The target is the ribonuclease P protein component.

Target sequence: MPRGRSTRLTDSPEFERVYRQGRVYRGRLFSVHAFPNDLGHPRLGLSVSRKVGGAVTRNTVRRRLREVFFASVGEGEGGLDFVISARPAAAEASFQELLAEFGRALRRLGVREG

Starting minibinder sequence: PRYFLMDPKGHSEAEIDAAFDFLFELMEEHPDASNAAIAAAVERRFGIRVRFSKNPSAVPLGAEQ

Backbone model:
Amino acid sequence: MPRGRSTRLTDSPEFERVYRQGRVYRGRLFSVHAFPNDLGHPRLGLSVSRKVGGAVTRNTVRRRLREVFFASVGEGEGGLDFVISARPAAAEASFQELLAEFGRALRRLGVREG
Amino acid sequence: PRYFLMDPKGHSEAEIDAAFDFLFELMEEHPDASNAAIAAAVERRFGIRVRFSKNPSAVPLGAEQ
């Protein structure tokens, strides 16, 4: 049994179920997919469809989501990849609304406690 | 839909922003380009490691790998 660490992860039925299929948060402003990597630090993917708006609007939404991500997810969060997919409502959301929804996503995904 | 993951380690936020801008422009300018070609172009231009997945909700069976 050369793996004492796995006991914490495998003893969490909710994490085990989501871990095999990926974890998904679906909210009003965006969806967040999270799944493991072997790097020991997070990576980020962004998806902002043309339904969000024109090129300037999409660039603004991407920048805000990146800012929200880096404000919320430090290198010490372990090895998870995150893909954030913006919905049209994200274009009209405040930074604080985006930040609050991302906090909810992290809690739902089991990345953040509380 | 295609998903690209950028590894931000060792890069500034401005570099990551520019890399995402370039990625999306490349996808729009070259809709026929393979995911591998797009990722390689971003990596060559910015030195940022890029991976891709057709389905980010799928989790590899790590114990089998």
């Amino acid at each position: 049994m050369p793996r004492g660490r796995s006991t914490r992860l495998t003893d969490s039925p909710e994490f085990e179920r989501v871990y095999r299929q990926g974890r998904v948060y679906r909210g009003r402003l965006f969806s967040v997919h999270a799944f493991p990597n072997d790097l020991g630090h997070p990576r980020l993917g962004l998806s902002v469809s043309r339904k969000v708006g024109g090129a300037v609007t999409r660039n603004t939404v991407r920048r805000r989501l990146r800012e929200v991500f880096f404000a919320s997810v430090g290198e010490g969060e372990g090895g998870l990849d995150f893909v954030i997919s913006a919905r049209p409502a994200a274009a009209e959301a405040s930074f604080q609304e985006l930040l609050a929804e991302f906090g909810r996503a992290l809690r739902r995904l089991g990345v953040r406690e509380g | 839909p295609r998903y690209f993951l950028m590894d931000p380690k060792g890069h500034s936020e401005a570099e990551i922003d520019a890399a995402f801008d370039f990625l999306f422009e490349l996808m729009e300018e070259h809709p026929d380009a393979s995911n591998a070609a797009i990722a390689a172009a971003v990596e060559r231009r910015f030195g940022i490691r890029v991976r891709f997945s057709k389905n980010p909700s799928a989790v590899p069976l790590g114990a089998e790998q």

All structures and changes in binding described here are computed, and none has been checked by experiment.

## Mutant 1

The binder's helix residue D17 lies against target R66 and forms a salt bridge with it. What does D17→Q do?

Result: The modelled interaction gets weaker, and no reliable pose emerges. Glutamine is polar but neutral, so the lost charge pairing is the likely cause.

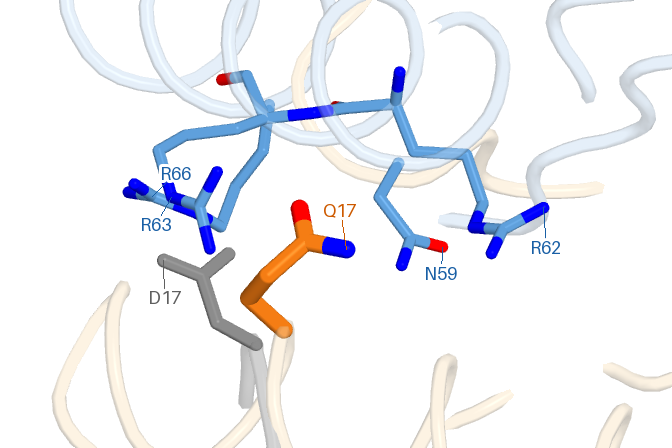
D17→Q overlaid on the parent pose near target R63 and R66, with the old side chain gray, the new one orange and target residues blue. Each close-up shows one of several predicted models, with close polar atoms joined by dashes; the text follows the consensus of the predictions, so the two can differ.

## Mutant 2

In the same binder helix, F20 rests on target L44 and L46. How does F20→S fare?

Result: By the model, this mutant is far less likely to bind, and its placement is uncertain. Small, polar serine probably cannot cover the two hydrophobic leucines.

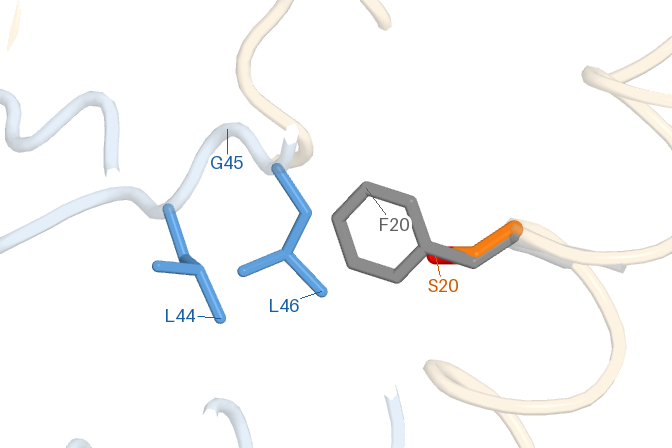
F20→S on the parent pose, beside target L44, G45 and L46.

## Mutant 3

L5, in the binder's first strand, contacts target D81. What follows from L5→Y?

Result: The predicted effect is strongly negative, with no dependable structure for the complex. Tyrosine's ring may be too bulky for the space against the target's strands.

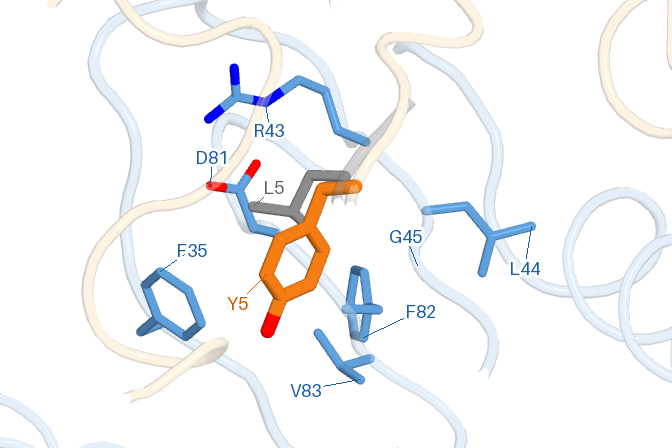
L5→Y on the parent pose, near target R43, D81 and V83.

## Mutant 4

The binder's helix residue F24 lies against target L46 and R62. What happens with F24→Q?

Result: The modelled interaction gets much weaker, and the pose is unresolved. A polar amide is probably a poor replacement for a ring that covers leucine and the hydrocarbon stem of arginine.

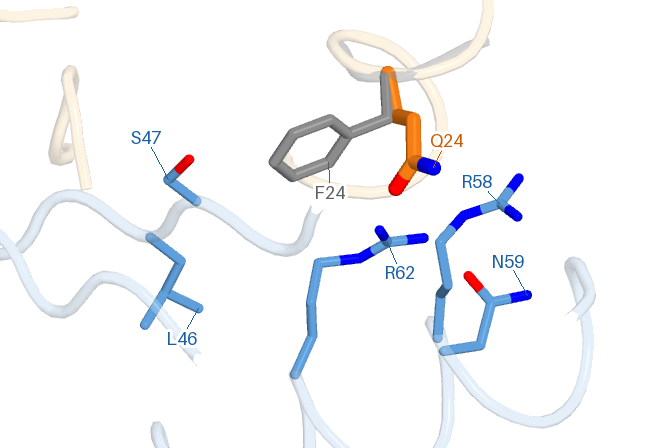
F24→Q on the parent pose, near target L46 and R62.

## Mutant 5

F24→R puts a long, positive side chain at that same binder position, beside target L46 and R62. How does it compare with the parent sequence?

Result: The predicted effect is negative, again without a trustworthy pose. Arginine's stem may replace some of the ring's packing, but its charge would sit near target R58 and R62.

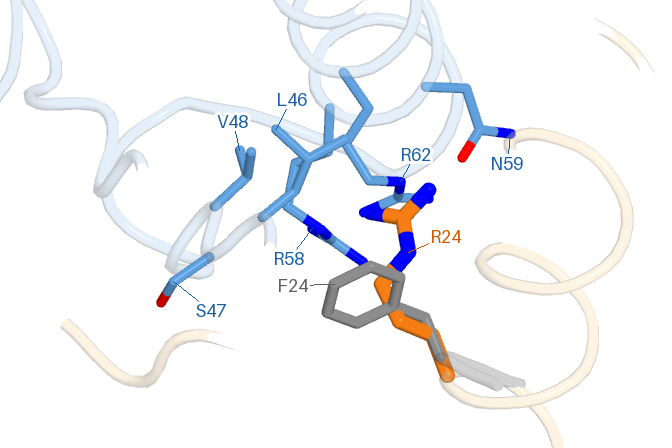
F24→R on the parent pose, near target L46, R58 and R62.

## Mutant 6

L5→F gives the binder a nonpolar ring where leucine meets target D81. What is the effect?

Result: The mutant is much less likely to bind, by the model, and cannot be placed reliably. Since tyrosine also fares badly, ring size or shape seems a likelier problem than the hydroxyl.

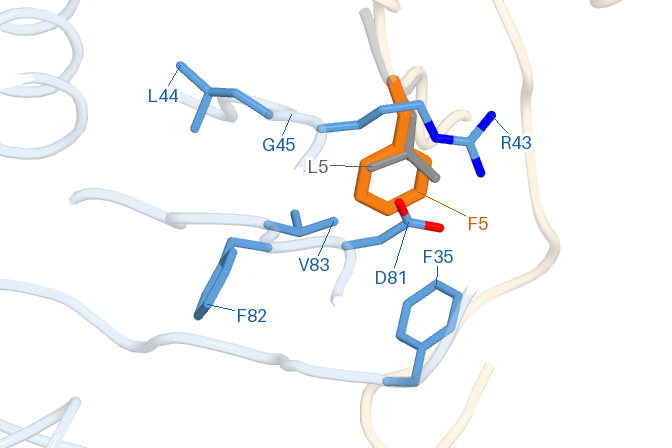
L5→F on the parent pose, near target R43, D81 and V83.

## Mutant 7

The binder's loop residue D7 hydrogen-bonds to target H41 and nestles against H41 and R43. What does D7→E change?

Result: The modelled interaction weakens sharply, leaving no credible pose. The charge is preserved, so the extra methylene probably moves the carboxylate out of hydrogen-bonding position.

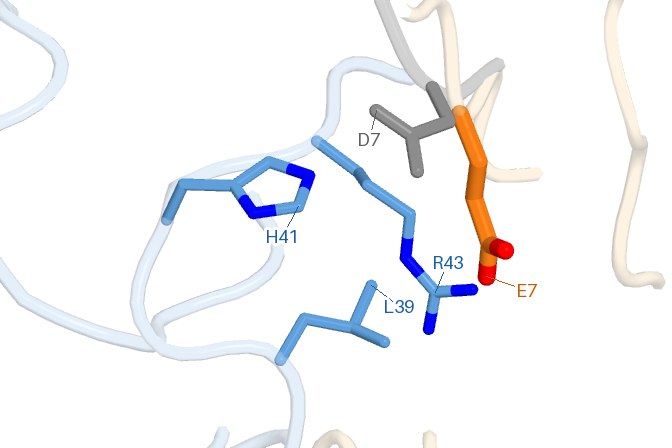
D7→E on the parent pose, beside target L39, H41 and R43.

## Mutant 8

F20→L swaps the binder's ring on target L44 and L46 for a branched aliphatic group. Which way does the prediction move?

Result: The effect is predicted to be negative, and the binder's placement is unclear. Hydrophobicity alone appears insufficient without phenylalanine's reach and flat face.

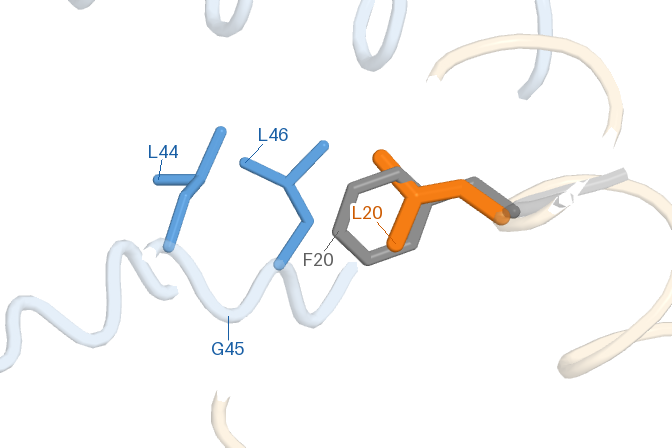
F20→L on the parent pose, beside target L44, G45 and L46.

## Mutant 9

L61, in the binder's C-terminal loop, has no consistent contact with the target. What comes of L61→V?

Result: The mutant is more likely to bind, by the model, and becomes the parent sequence. The pose shifts, and V61 settles against target R23, Y25, R108 and L109, with a backbone-to-backbone hydrogen bond to target V24. Binder D21 also gains a salt bridge with target R63. Beta-branched valine favors an extended backbone, which may help the loop pair with the target's strand.

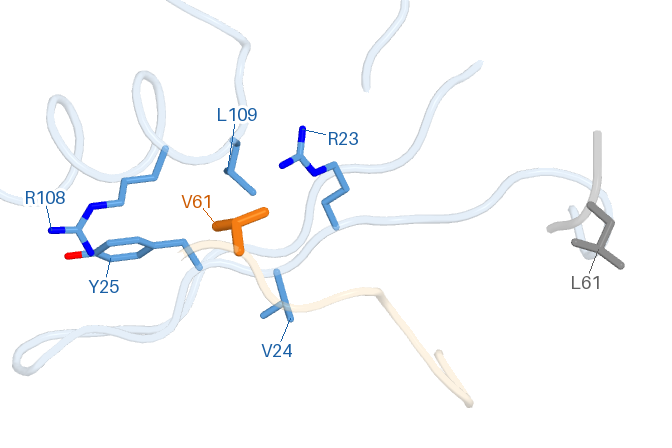
L61→V with the old binder overlaid on the new pose, near target R23, V24, Y25, R108 and L109.

## Mutant 10

K54, in the binder's second strand, only grazes target E16. How does K54→Y affect the new parent sequence?

Result: The modelled interaction gets weaker. The pose shifts, and Y54 finds no lasting target contact. Losing a weak attraction to the glutamate could contribute, but so slight a contact explains little.

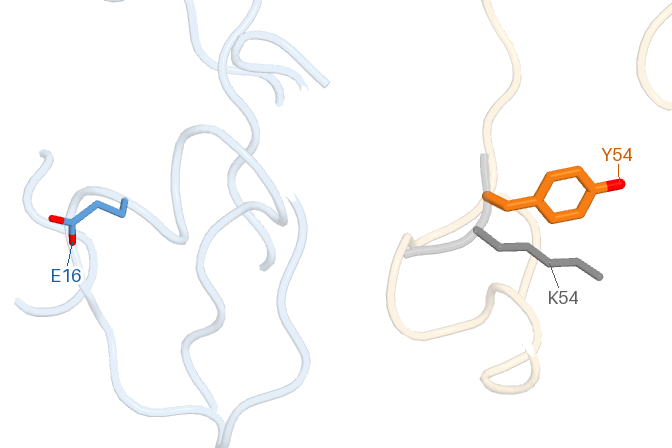
K54→Y near target E16.

## Mutant 11

The binder's helix residue I16 contacts target R66. What does I16→W bring?

Result: The predicted effect is strongly negative, and no convincing pose is found. The large indole probably crowds the space between the binder and target helices.

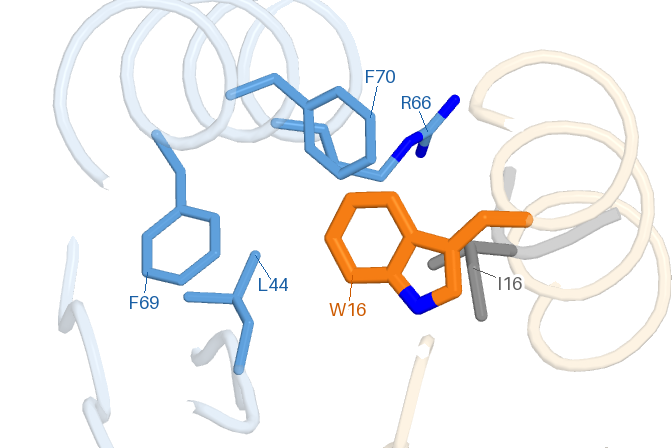
I16→W with target L44, R66, F69 and F70.

## Mutant 12

Binder D17 still contacts target R66 and forms a salt bridge with it. What is the outcome of D17→K?

Result: Binding becomes far less likely, by the model, and the arrangement is uncertain. Whereas glutamine only removes the charge, lysine reverses it, presumably turning attraction into repulsion.

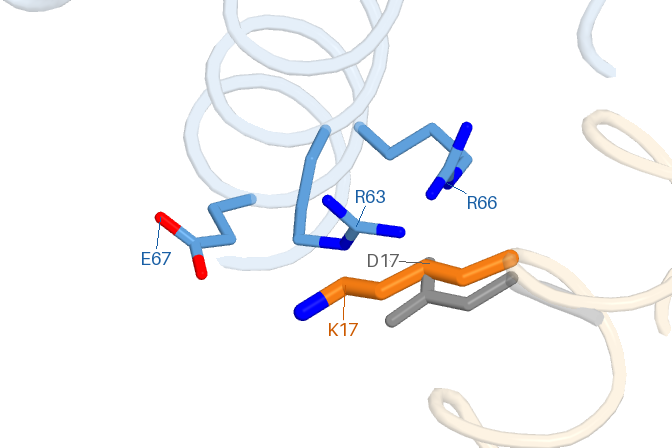
D17→K on the parent pose, near target R63, R66 and E67.

## Mutant 13

E13, in the binder's helix, lightly brushes target F70. How does E13→R fare?

Result: The modelled interaction gets stronger, and this substitution joins L61→V in the parent sequence. R13 now lies against target F70, probably because its longer chain and flat guanidinium group suit the aromatic ring.

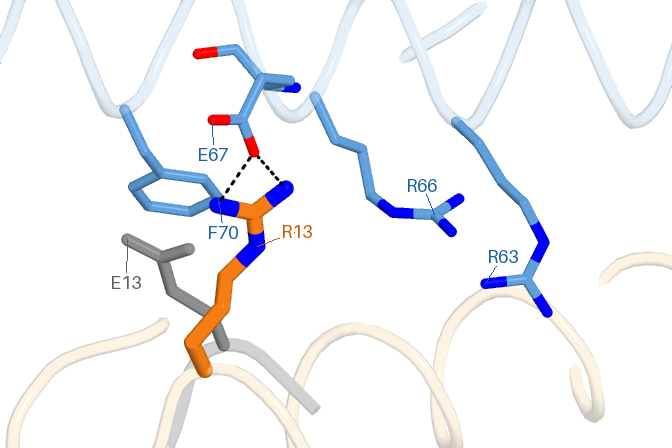
E13→R with target R63, R66, E67 and F70.

## Mutant 14

Binder D7 retains its hydrogen bond to target H41 and its contacts with H41 and R43. What happens with D7→Q?

Result: The predicted effect is large and negative, with no reliable pose. Glutamine shares glutamate's extra length and also lacks the charge, suggesting that this site depends on aspartate's short reach.

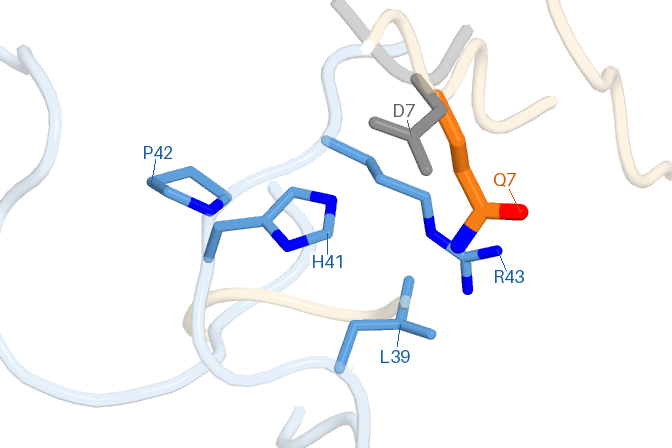
D7→Q on the parent pose, beside target H41, P42 and R43.

## Mutant 15

In the current parent sequence, binder I16 rests on target F70. What does I16→L do?

Result: The modelled interaction gets much weaker. L16 still meets target F70, but the pose shifts. Binder P8 gains contact with target P42 and binder E28 forms a salt bridge with target R62, while binder A58 loses target R23, V24 and F35. Isoleucine's shape may help seat the helix so that the C-terminal loop can engage.

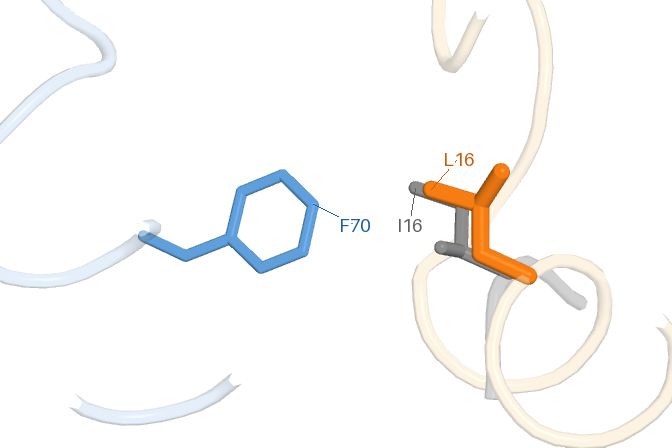
I16→L beside target F70.

## Mutant 16

F4, in the binder's first strand, makes only marginal contact with target L44, G45 and L46. What follows from F4→G?

Result: The model rates this mutant far less likely to bind. It adopts a different pose, with G4 just skimming target D11, S12 and P13. The old contacts hardly explain the loss, but the ring may support the binder's own fold, and glycine may loosen the strand.

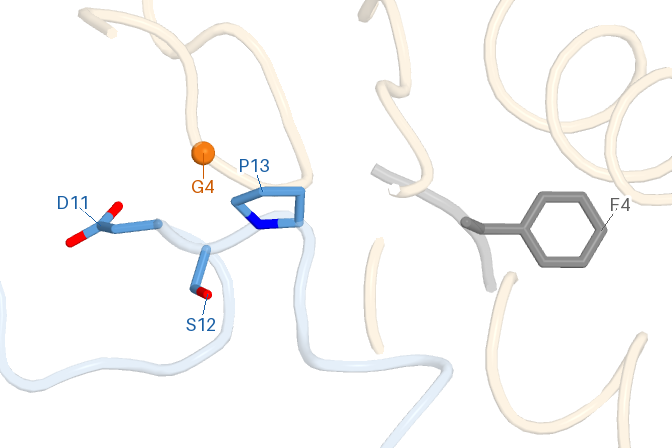
F4→G with the old binder overlaid on the new pose, near target D11, S12 and P13.

## Mutant 17

Binder F20 now touches target R66 as well as L44 and L46. What does F20→L do in this parent sequence?

Result: The predicted effect is strongly negative, a larger setback than in the starting sequence, and the pose is undetermined. Leucine probably cannot span all three target residues.

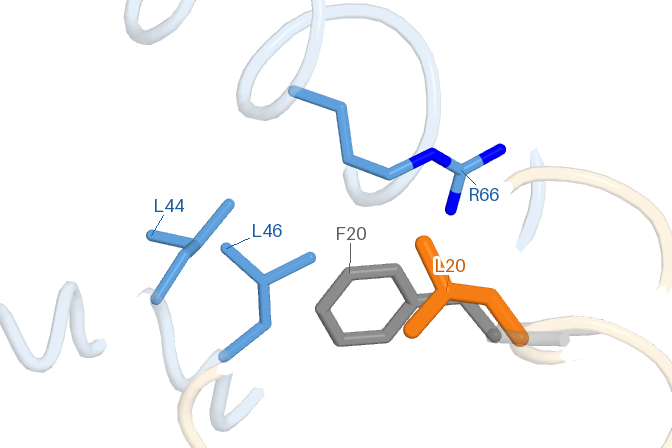
F20→L on the parent pose, beside target L44, L46 and R66.

## What the predictions favor

The best design carries L61→V + E13→R. It has a confidently modelled interface and is predicted to be far more likely to bind than the starting design.

Final sequence: PRYFLMDPKGHSRAEIDAAFDFLFELMEEHPDASNAAIAAAVERRFGIRVRFSKNPSAVPVGAEQ

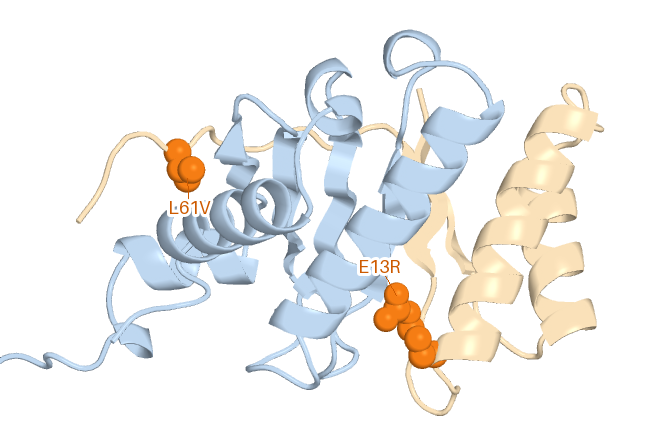
The whole final complex, with the target pale blue, the binder pale orange and the substituted side chains R13 and V61 as orange spheres.

The predictions favor a binder strand that pairs with the target backbone, here through M6 and target L44. Nearby, they prefer phenylalanine to glycine at binder position 4, leucine to an aromatic ring at 5, and aspartate to longer side chains at 7, beside target H41 and R43.

On the binder's helix, they favor phenylalanines at 20 and 24 over the target's L44 and L46 patch, with arginine at 13 and isoleucine at 16 against target F70. Acidic side chains meet the target's arginines: binder D17 and D21 pair with R66, and binder E28 with R58, although only D17 is tested by substitution.

In the C-terminal region, they favor keeping lysine at binder position 54 and placing valine at 61, against target R23, R108 and L109. The backbone of binder V59 hydrogen-bonds to target G22 and V24, and that of V61 to V24.

The changes to avoid, by the model, are neutralizing or reversing the charge at binder position 17, replacing the rings at 20 and 24 with smaller or polar groups, and adding bulk at 5 or 16. Even conservative swaps at 7 and 16 carry a large predicted cost, so side-chain length and shape appear to matter alongside chemical class.